The target is a bacterial phosphotyrosine protein phosphatase I domain-containing protein.

Target sequence: MKKVLFVCTQNRLRSPTAENVFSSYSGIRVKSAGLNAHAKVHLTSDLIGWSDIIFAMEKSQLEKIKKKYSEKLKGKKVICHNIPDEYDFMQPQLIEILKEKVPRHLKSLKRKSRSLFRNGF

Starting minibinder sequence: MEAFYRRILREVRTASEDEFRRLAFLFYEGFEEAGADSRAEKRRTYRQVRELNEAHREYMRAQRQ

Co-folded model of the target and the binder:
């Protein structure tokens, strides 16, 4: 089970959208956080340590993560998507970008089957 | 989808931040389950998500007064 951490600045728009979208997929666990100390969920060394893969939305965020957590990042994949701060929460254009970019870095990613719910009556 | 959207819109107008996030995700899941992927349906959904965010921001501003 891959542990995936999405990071943006405030944890209000981009990273929680990513968390919601990919919570519908099997084979991964997802969390999100923000770099700002006043983010809704702020990034901590514990969240870094929990993760296997970290997605930053912007290059500046990636650089801040590397600067602050360099030792904790050993052995982890750290990816920057270059998704600018231009999207509202759950905006479909952002969702489309995330669905295109994120699975490229994850093996055998499948959406949770709706057929289980149909067969479950 | 229009009745479902109107219900969600009504609920976000009095929602906390956490409730709003859950409601917006429910709307997304409903859109995904419907399998609506034409350009016209996507444009409508884009507008509807913008409207949900705007309605919730309006409510949150009023609560801060």
């Amino acid at each position: 089970m891959k542990k995936v951490l999405f990071v943006c600045t405030q944890n209000r728009l981009r990273s929680p959208t990513a968390e919601n979208v990919f919570s519908s997929y099997s084979g991964i666990r997802v969390k999100s956080a923000g770099l700002n100390a006043h983010a809704k969920v702020h990034l901590t060394s514990d969240l870094i340590g929990w993760s296997d893969i970290i997605f930053a939305m912007e290059k500046s965020q990636l650089e801040k993560i590397k600067k602050k957590y360099s030792e904790k990042l050993k052995g982890k994949k750290v990816i920057c998507h270059n998704i600018p701060d231009e999207y509202d929460f759950m905006q479909p254009q952002l969702i489309e970008i995330l669905k295109e970019k994120v699975p490229r870095h994850l093996k055998s990613l499948k959406r949770k089957s709706r057929s289980l719910f149909r067969n479950g009556f | 989808m229009e009745a479902f959207y109107r219900r969600i819109l009504r609920e976000v107008r009095t929602a906390s931040e956490d409730e709003f996030r859950r409601l917006a995700f429910l709307f997304y899941e409903g859109f995904e389950e419907a399998g609506a992927d034409s350009r016209a349906e996507k444009r409508r959904t884009y507008r509807q998500v913008r409207e949900l965010n705007e309605a919730h921001r309006e409510y949150m501003r009023a609560q801060r007064q």

All structures and effects on binding described here are computed estimates, presumably reasonable but not measured.

Round 1 pairs Y28A with K42N, and the variant is predicted to bind worse than the starting design. Tyr28, in the binder's second helix, rests against the target's Met90 and Ile95 and forms a hydrogen bond with its Lys99, whereas binder Lys42, in the third helix, has no lasting contact. The variant cannot be placed reliably on the target. Alanine offers neither a ring to cover the hydrophobic residues nor a hydroxyl for the lysine, so Y28A is the likelier cause, although the swaps are not separated.

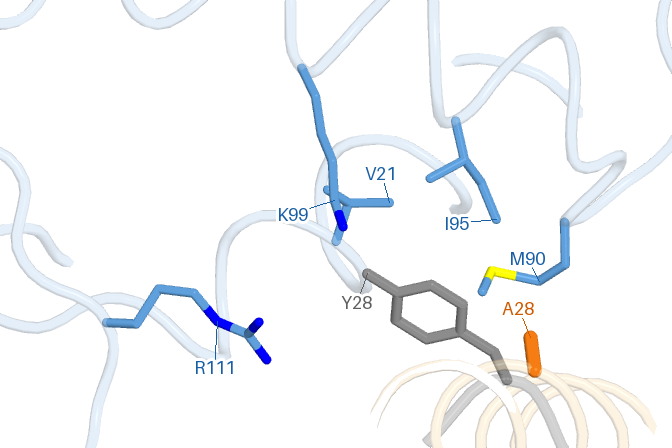
Y28A beside target Val21, Met90, Ile95, Lys99 and Arg111, with the old side chain in gray, the new one in orange and target residues in blue. Dashes in these pictures mark polar contacts in a single prediction; the discussion ignores those that don't recur across predictions.

In round 2, A24P is disfavored by the calculation. Binder Ala24 lies within the second helix, against Phe89 in a target loop, and with proline there no dependable binding arrangement emerges. Proline lacks the amide hydrogen needed for helical hydrogen bonding, and probably distorts the helix that presents much of the binding surface.

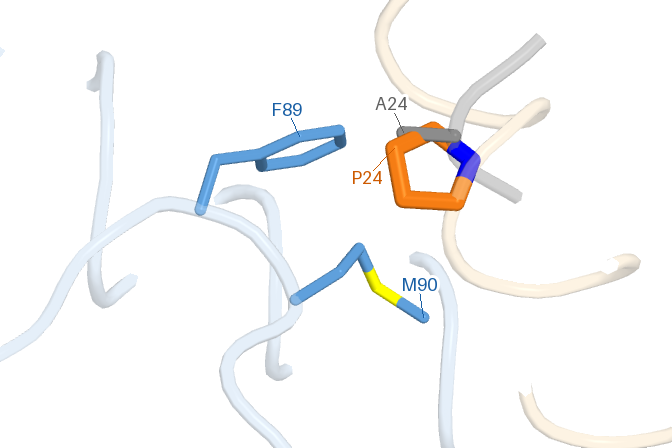
A24P with target Phe89 and Met90.

Round 3 introduces E11R, and predicted affinity is essentially unchanged. At this first-helix position, neither glutamate nor arginine keeps a steady hold on the target, so the charge reversal appears to have little to act on. The starting design remains the current lead.

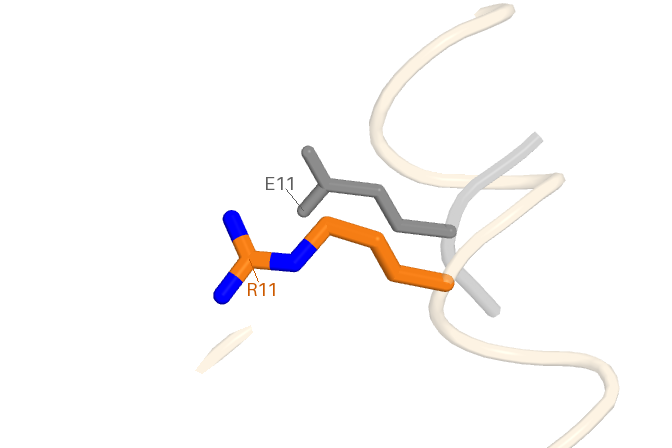
E11R, with no target residue near enough to be drawn.

The round 4 swap, E33A, is also neutral in the calculation. Glu33, in the binder's second helix, has no persistent partner, while alanine meets the target's Phe117. This new nonpolar contact brings no evident benefit, and the swap is not kept.

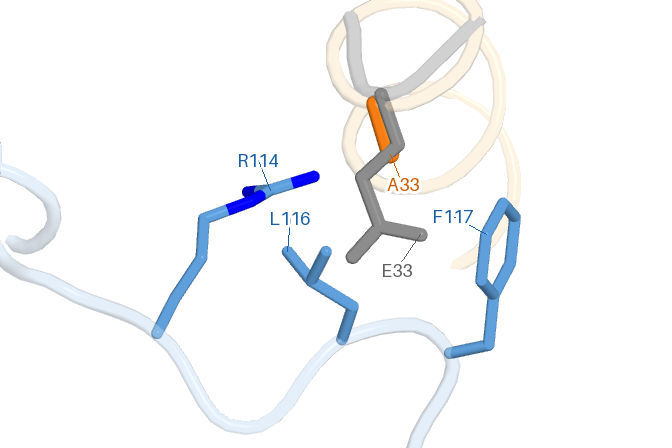
E33A near target Arg114, Leu116 and Phe117.

Round 5 combines R21S, A24V, F25W and R57H, and predicted affinity falls. In the binder's second helix, Arg21 hydrogen-bonds to the backbone of target Asn11 and lies along Pro16, Lys40 and Phe89, while Ala24 touches target Phe89 and Phe25 touches target Asn20. In the third helix, Arg57 forms a salt bridge with target Asp88. Serine has little of arginine's reach, histidine is shorter than arginine and mostly uncharged, and valine and tryptophan add bulk at existing contacts. Any of these could contribute, and the variant's placement is too uncertain to tell them apart.

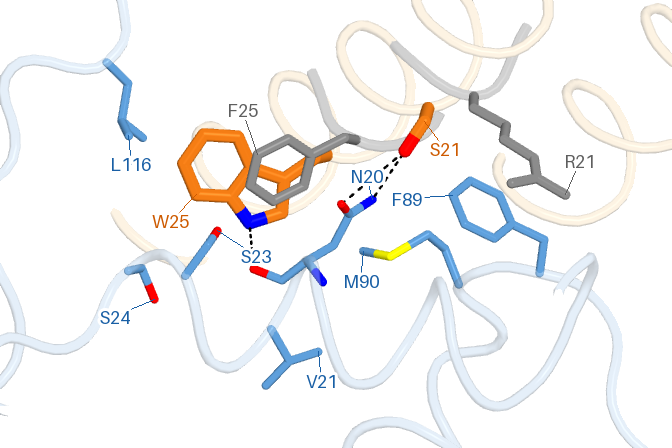
R21S and F25W among target Asn20, Val21, Ser23, Ser24, Phe89, Met90 and Leu116.

Round 6 makes the swaps E17L, F25L, V49L and R57L, which together are predicted to destabilize the complex. Leucine cannot reproduce the salt bridges from binder Glu17 to target Arg12 or from binder Arg57 to target Asp88. The other swaps reshape the contacts of binder Phe25 with target Asn20 and binder Val49 with target Pro92. No reliable complex is obtained. Loss of charge pairing is a plausible explanation, but no individual swap can be blamed.

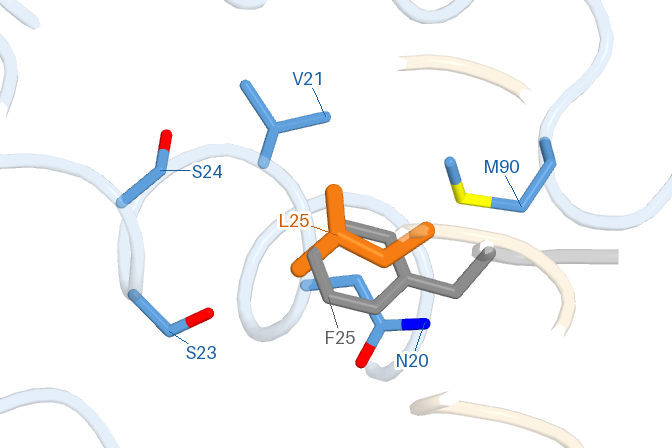
F25L with target Asn20, Val21, Ser23, Ser24 and Met90.

In round 7, the variant carrying T45V and N53Y is predicted to bind worse. Both positions are in the binder's third helix, where Thr45 only grazes target Pro92, but Asn53 sits against target Asp88 and hydrogen-bonds to the backbone of Phe89. The variant finds no well-defined position on the target. A backbone hydrogen bond demands a particular distance and angle, which the much larger tyrosine probably cannot match, though T45V may also contribute.

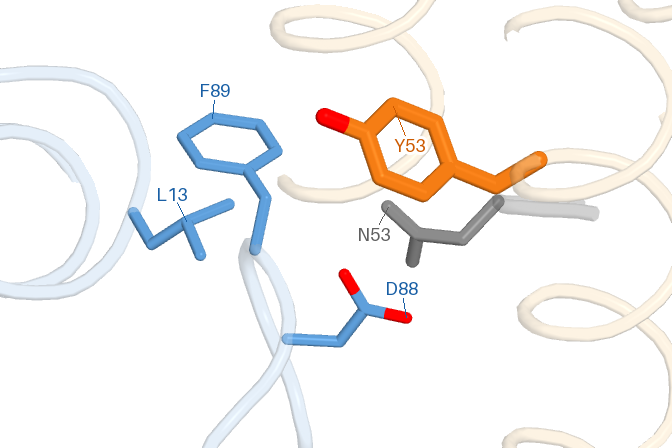
N53Y, laid onto the earlier design's pose, with target Leu13, Asp88 and Phe89.

Round 8 tests E58R, which leaves predicted binding about where it was. Although it adjoins Arg57 in the binder's third helix, position 58 engages the target with neither side chain, which probably explains its indifference to charge.

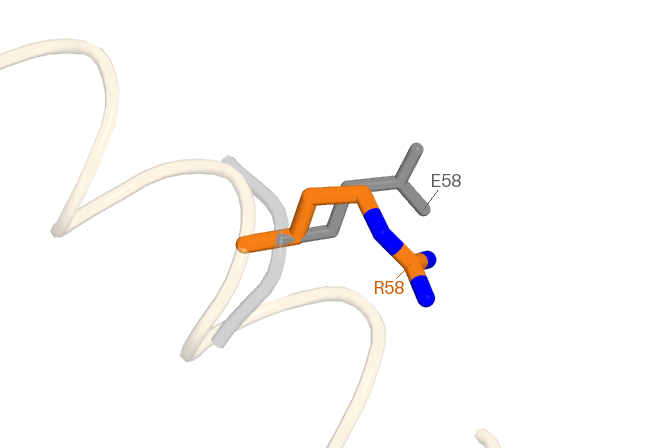
E58R, with no target residue within drawing range.

Round 9 brings together Y28Q and E32L in the second helix, and the calculation disfavors the pair. Glutamine can form hydrogen bonds, but lacks the aromatic face that binder Tyr28 presents to target Met90 and Ile95. Leucine gives up the charge that pairs binder Glu32 with target Lys99 and Arg111. The resulting complex is poorly defined. Together with round 1, this suggests that Tyr28 matters, although neither round changes it alone.

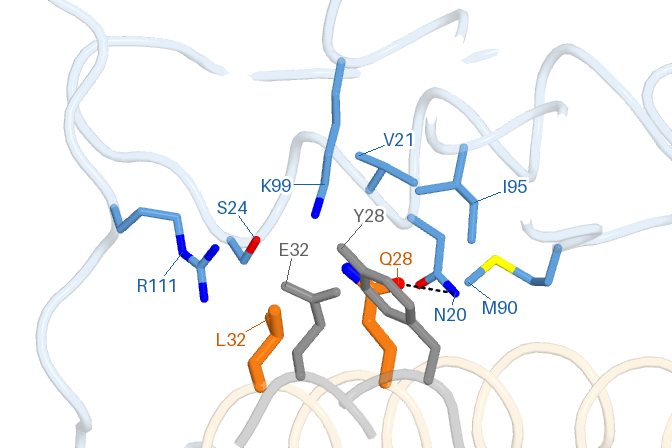
Y28Q and E32L with target Asn20, Val21, Ser24, Met90, Ile95, Lys99 and Arg111.

With R21Q in round 10, predicted affinity holds level. Glutamine gives up the arginine's hydrogen bond to the target's Asn11 backbone and its contact with Pro16, but still lies against Lys40 and Phe89 and now hydrogen-bonds to Lys40. Elsewhere, binder Phe25 reaches target Met90, and binder Tyr46 loses its hydrogen bond to target Glu96. These exchanges appear to balance, suggesting that a fairly long polar side chain can serve here without a positive charge. The starting design is still the current lead.

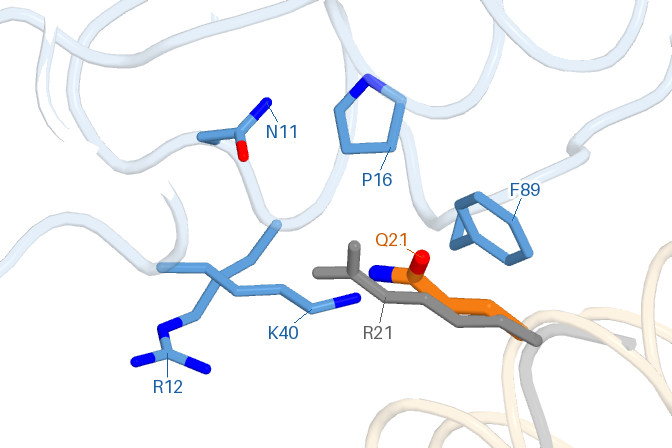
R21Q with target Asn11, Arg12, Pro16, Lys40 and Phe89.

Round 11 applies F25L and L26I in the second helix, and the variant is predicted to bind better. Leucine keeps the contact that binder Phe25 made with target Asn20, while neither residue at position 26 has a steady partner. Binder Glu17 gains a salt bridge with target Lys40, and binder Arg21 gains a backbone hydrogen bond with target Asn20, though it also comes close to the like charge of Lys40. The contact of binder Ala24 with target Phe89 is lost, as is the bond from binder Tyr46 to target Glu96. The smaller leucine may let the helix settle differently, but the credit belongs to the pair. The result also suggests that F25L alone does not account for round 6. This variant becomes the current lead.

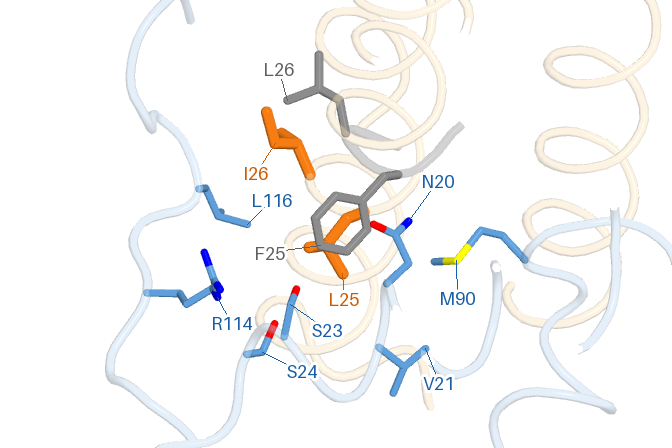
F25L and L26I with target Asn20, Val21, Ser23, Ser24, Met90, Arg114 and Leu116.

Round 12 introduces N53R, and predicted affinity falls sharply. Arginine might seem a natural partner for the target's Asp88, yet the variant has no trustworthy placement. It displaces the compact amide with which binder Asn53 bonds to the target's Phe89 backbone. This isolated swap, along with the tyrosine in round 7, suggests that a large side chain does not fit here even when its charge is complementary.

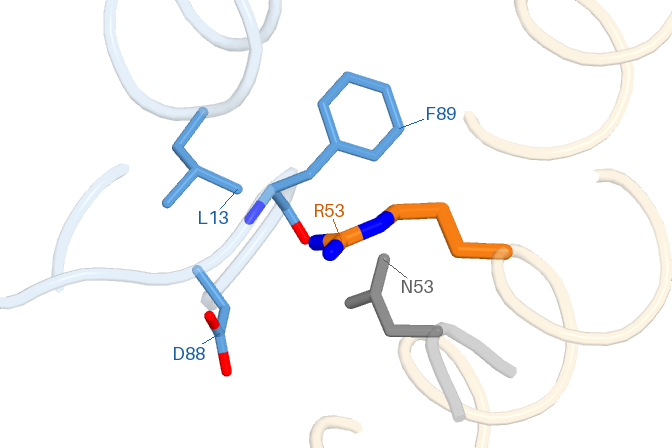
N53R with target Leu13, Asp88 and Phe89.

In round 13, R7E and E11R together are favored by the calculation. In the current lead, both first-helix positions touch the target's terminal Phe121, and binder Arg7 also hydrogen-bonds to the backbone of target Gly120. The new residues keep the Phe121 contacts without that bond, and binder Phe4 joins them as Leu23 withdraws. Binder Arg21 no longer crowds the like charge of target Lys40, while binder Glu29 loses a salt bridge with target Arg118. These mixed changes do not clearly explain the gain. E11R alone was neutral, but in an earlier design where it had no steady contact, so R7E cannot take sole credit. Both swaps are carried forward.

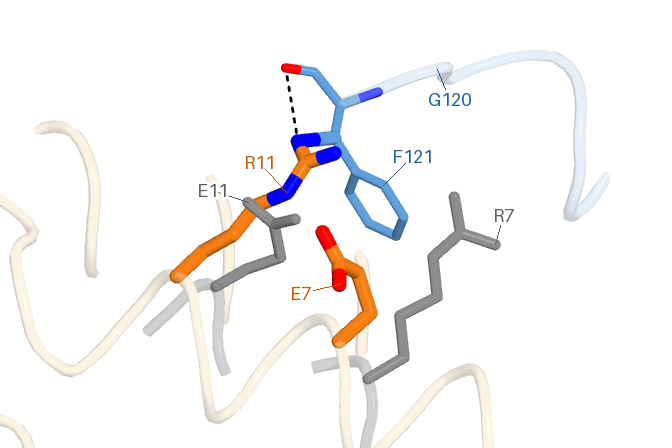
R7E and E11R with target Gly120 and Phe121.

Round 14 tests E29L, with no appreciable change in predicted binding. Glu29, in the binder's second helix, hydrogen-bonds to target Ser24 and leans on Arg114, whereas leucine meets target Phe117. Polar contacts seem to be traded for a nonpolar one of similar value, and the current lead keeps its glutamate.

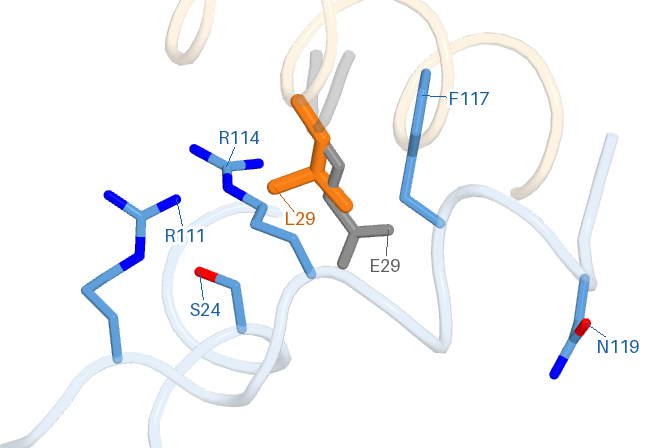
E29L with target Ser24, Arg111, Arg114, Phe117 and Asn119.

The round 15 swap, Y46E, is predicted to stabilize the complex. Tyr46, in the binder's third helix, lies against target Gln91 and Pro92, and glutamate retains only the Pro92 contact. The contacts alone do not explain the improvement. A flexible polar side chain may suit the start of this target helix better than a bulky ring, while its methylene groups can still meet the proline. Glu46 enters the current lead.

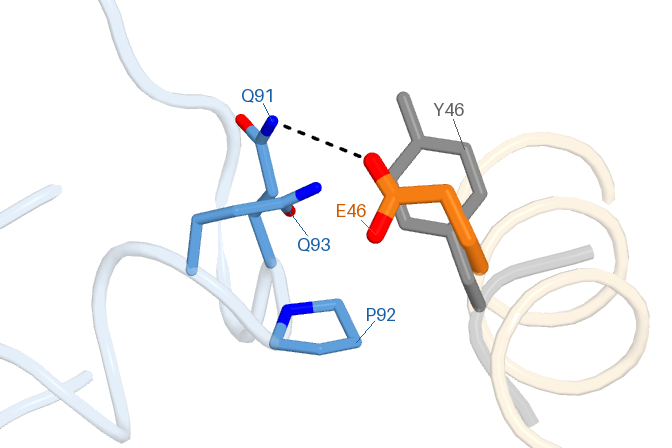
Y46E with target Gln91, Pro92 and Gln93.

Round 16 combines D18S, E33Q, E46Q and V49E, and the variant is predicted to bind far worse. In the current lead, binder Asp18 forms a salt bridge with target Lys40, and binder Glu33 touches target Leu116. Binder Glu46 and Val49 both meet target Pro92, with Val49 also reaching Met90. No credible arrangement is found for the variant. Removing the salt bridge and pressing a carboxylate against a nonpolar surface are both plausible causes, but the more conservative glutamine swaps cannot be excluded.

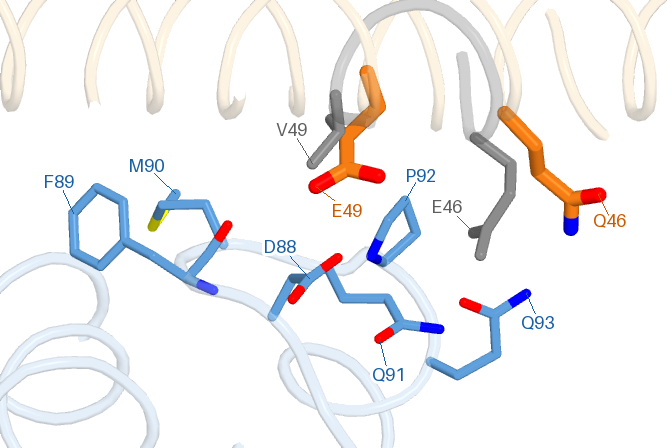
V49E and E46Q with target Asp88, Phe89, Met90, Gln91, Pro92 and Gln93.

Round 17 makes the swaps F4L, T14G, A24M and A36L, and predicted affinity rises. Binder Ala24 touches only target Phe89, whereas the longer, flexible methionine reaches both Phe89 and Met90. In the binder's first helix, Leu4 keeps the phenylalanine's contact with target Phe121 but not with Phe117. Binder loop positions 14 and 36 have no steady partners before or after. Binder Glu46 also gains a hydrogen bond to the target's Gln93 backbone, while binder Val49 loses touch with target Met90. Fuller hydrophobic coverage by Met24 is a reasonable explanation, though it is not isolated. The whole set is carried forward.

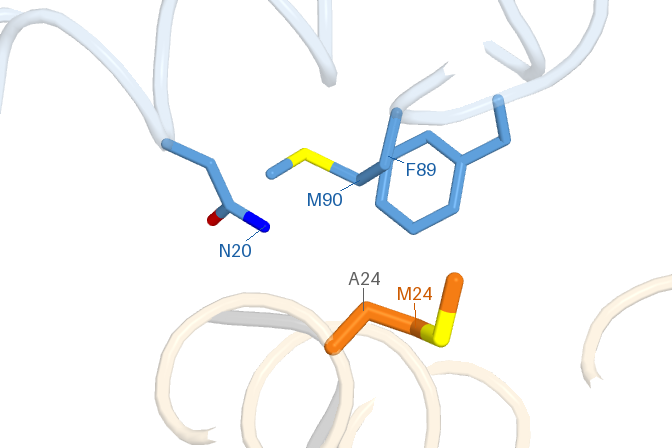
A24M with target Asn20, Phe89 and Met90.

In round 18, L25M with E46G is disfavored by the calculation. Methionine preserves binder Leu25's contact with target Asn20. Glycine, however, only brushes target Pro92 and lacks binder Glu46's hydrogen bond to the Gln93 backbone. A new salt bridge between binder Lys42 and target Glu96 does not make up the difference. E46G is the likelier cause, since glycine both removes a contacting side chain and tends to loosen helices, but the swaps are not tested separately.

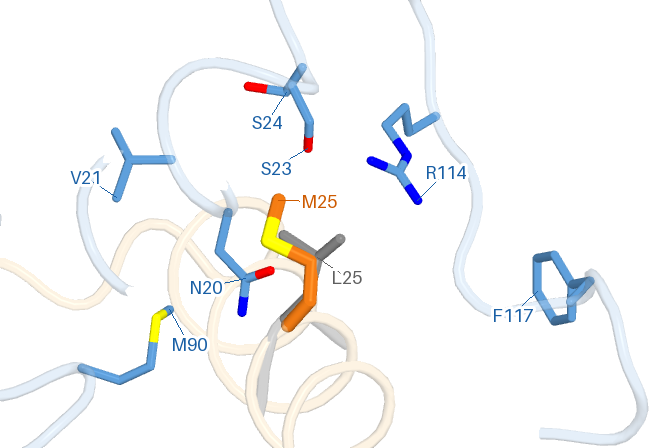
L25M with target Asn20, Val21, Ser23, Ser24, Met90, Arg114 and Phe117.

The best design overall is the round 17 variant, which carries F4L, R7E, E11R, T14G, A24M, F25L, L26I, A36L and Y46E. It is predicted to bind far better than the starting design, and its interface is modelled with confidence.

Final minibinder sequence: MEALYREILRRVRGASEDEFRRLMLIFYEGFEEAGLDSRAEKRRTERQVRELNEAHREYMRAQRQ

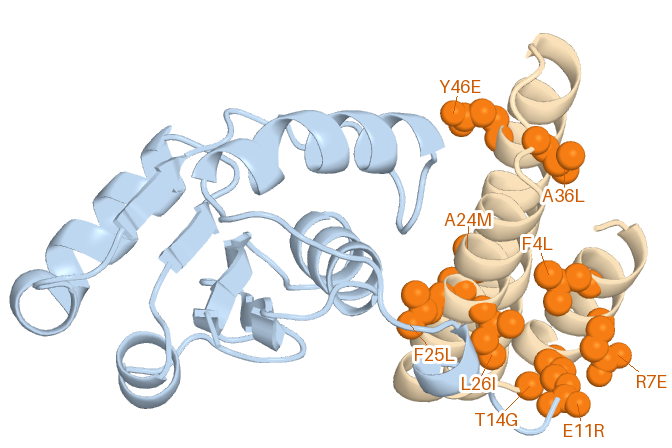
The final complex, with the target in pale blue, the binder in pale orange and side chains that differ from the start as orange spheres.

The predictions favor a binder that covers the target's Phe89, Met90, Pro92 and Ile95 with nonpolar surface. Binder Phe20, Met24, Tyr28 and Val49 provide this, with Leu25 against target Asn20 and a long polar residue, arginine or glutamine, at binder position 21. The clearest requirement is at binder position 53, where the compact asparagine bonds to the target's Phe89 backbone. At binder position 46, glutamate is preferred to tyrosine and meets target Pro92 and the Gln93 backbone.

Around this core, the favored design matches the target's charges. Binder Glu17, Asp18, Glu32 and Glu33 pair with target Arg12, Lys40, Lys99 and Arg114, respectively, and binder Arg57 pairs with target Asp88. The value of each pair is not established, and Glu33 was replaceable in the starting design. Binder Leu4, Glu7, Ile8, Arg11 and Leu23 gather around target Phe121, while binder positions 29 and 58 tolerate the swaps tried.

The predictions argue most directly against proline at binder position 24 and a large side chain at 53. On the weaker evidence of combined swaps, they also discourage removing the ring at 28, stripping away the salt bridges, and placing a charge at 49 or glycine at 46.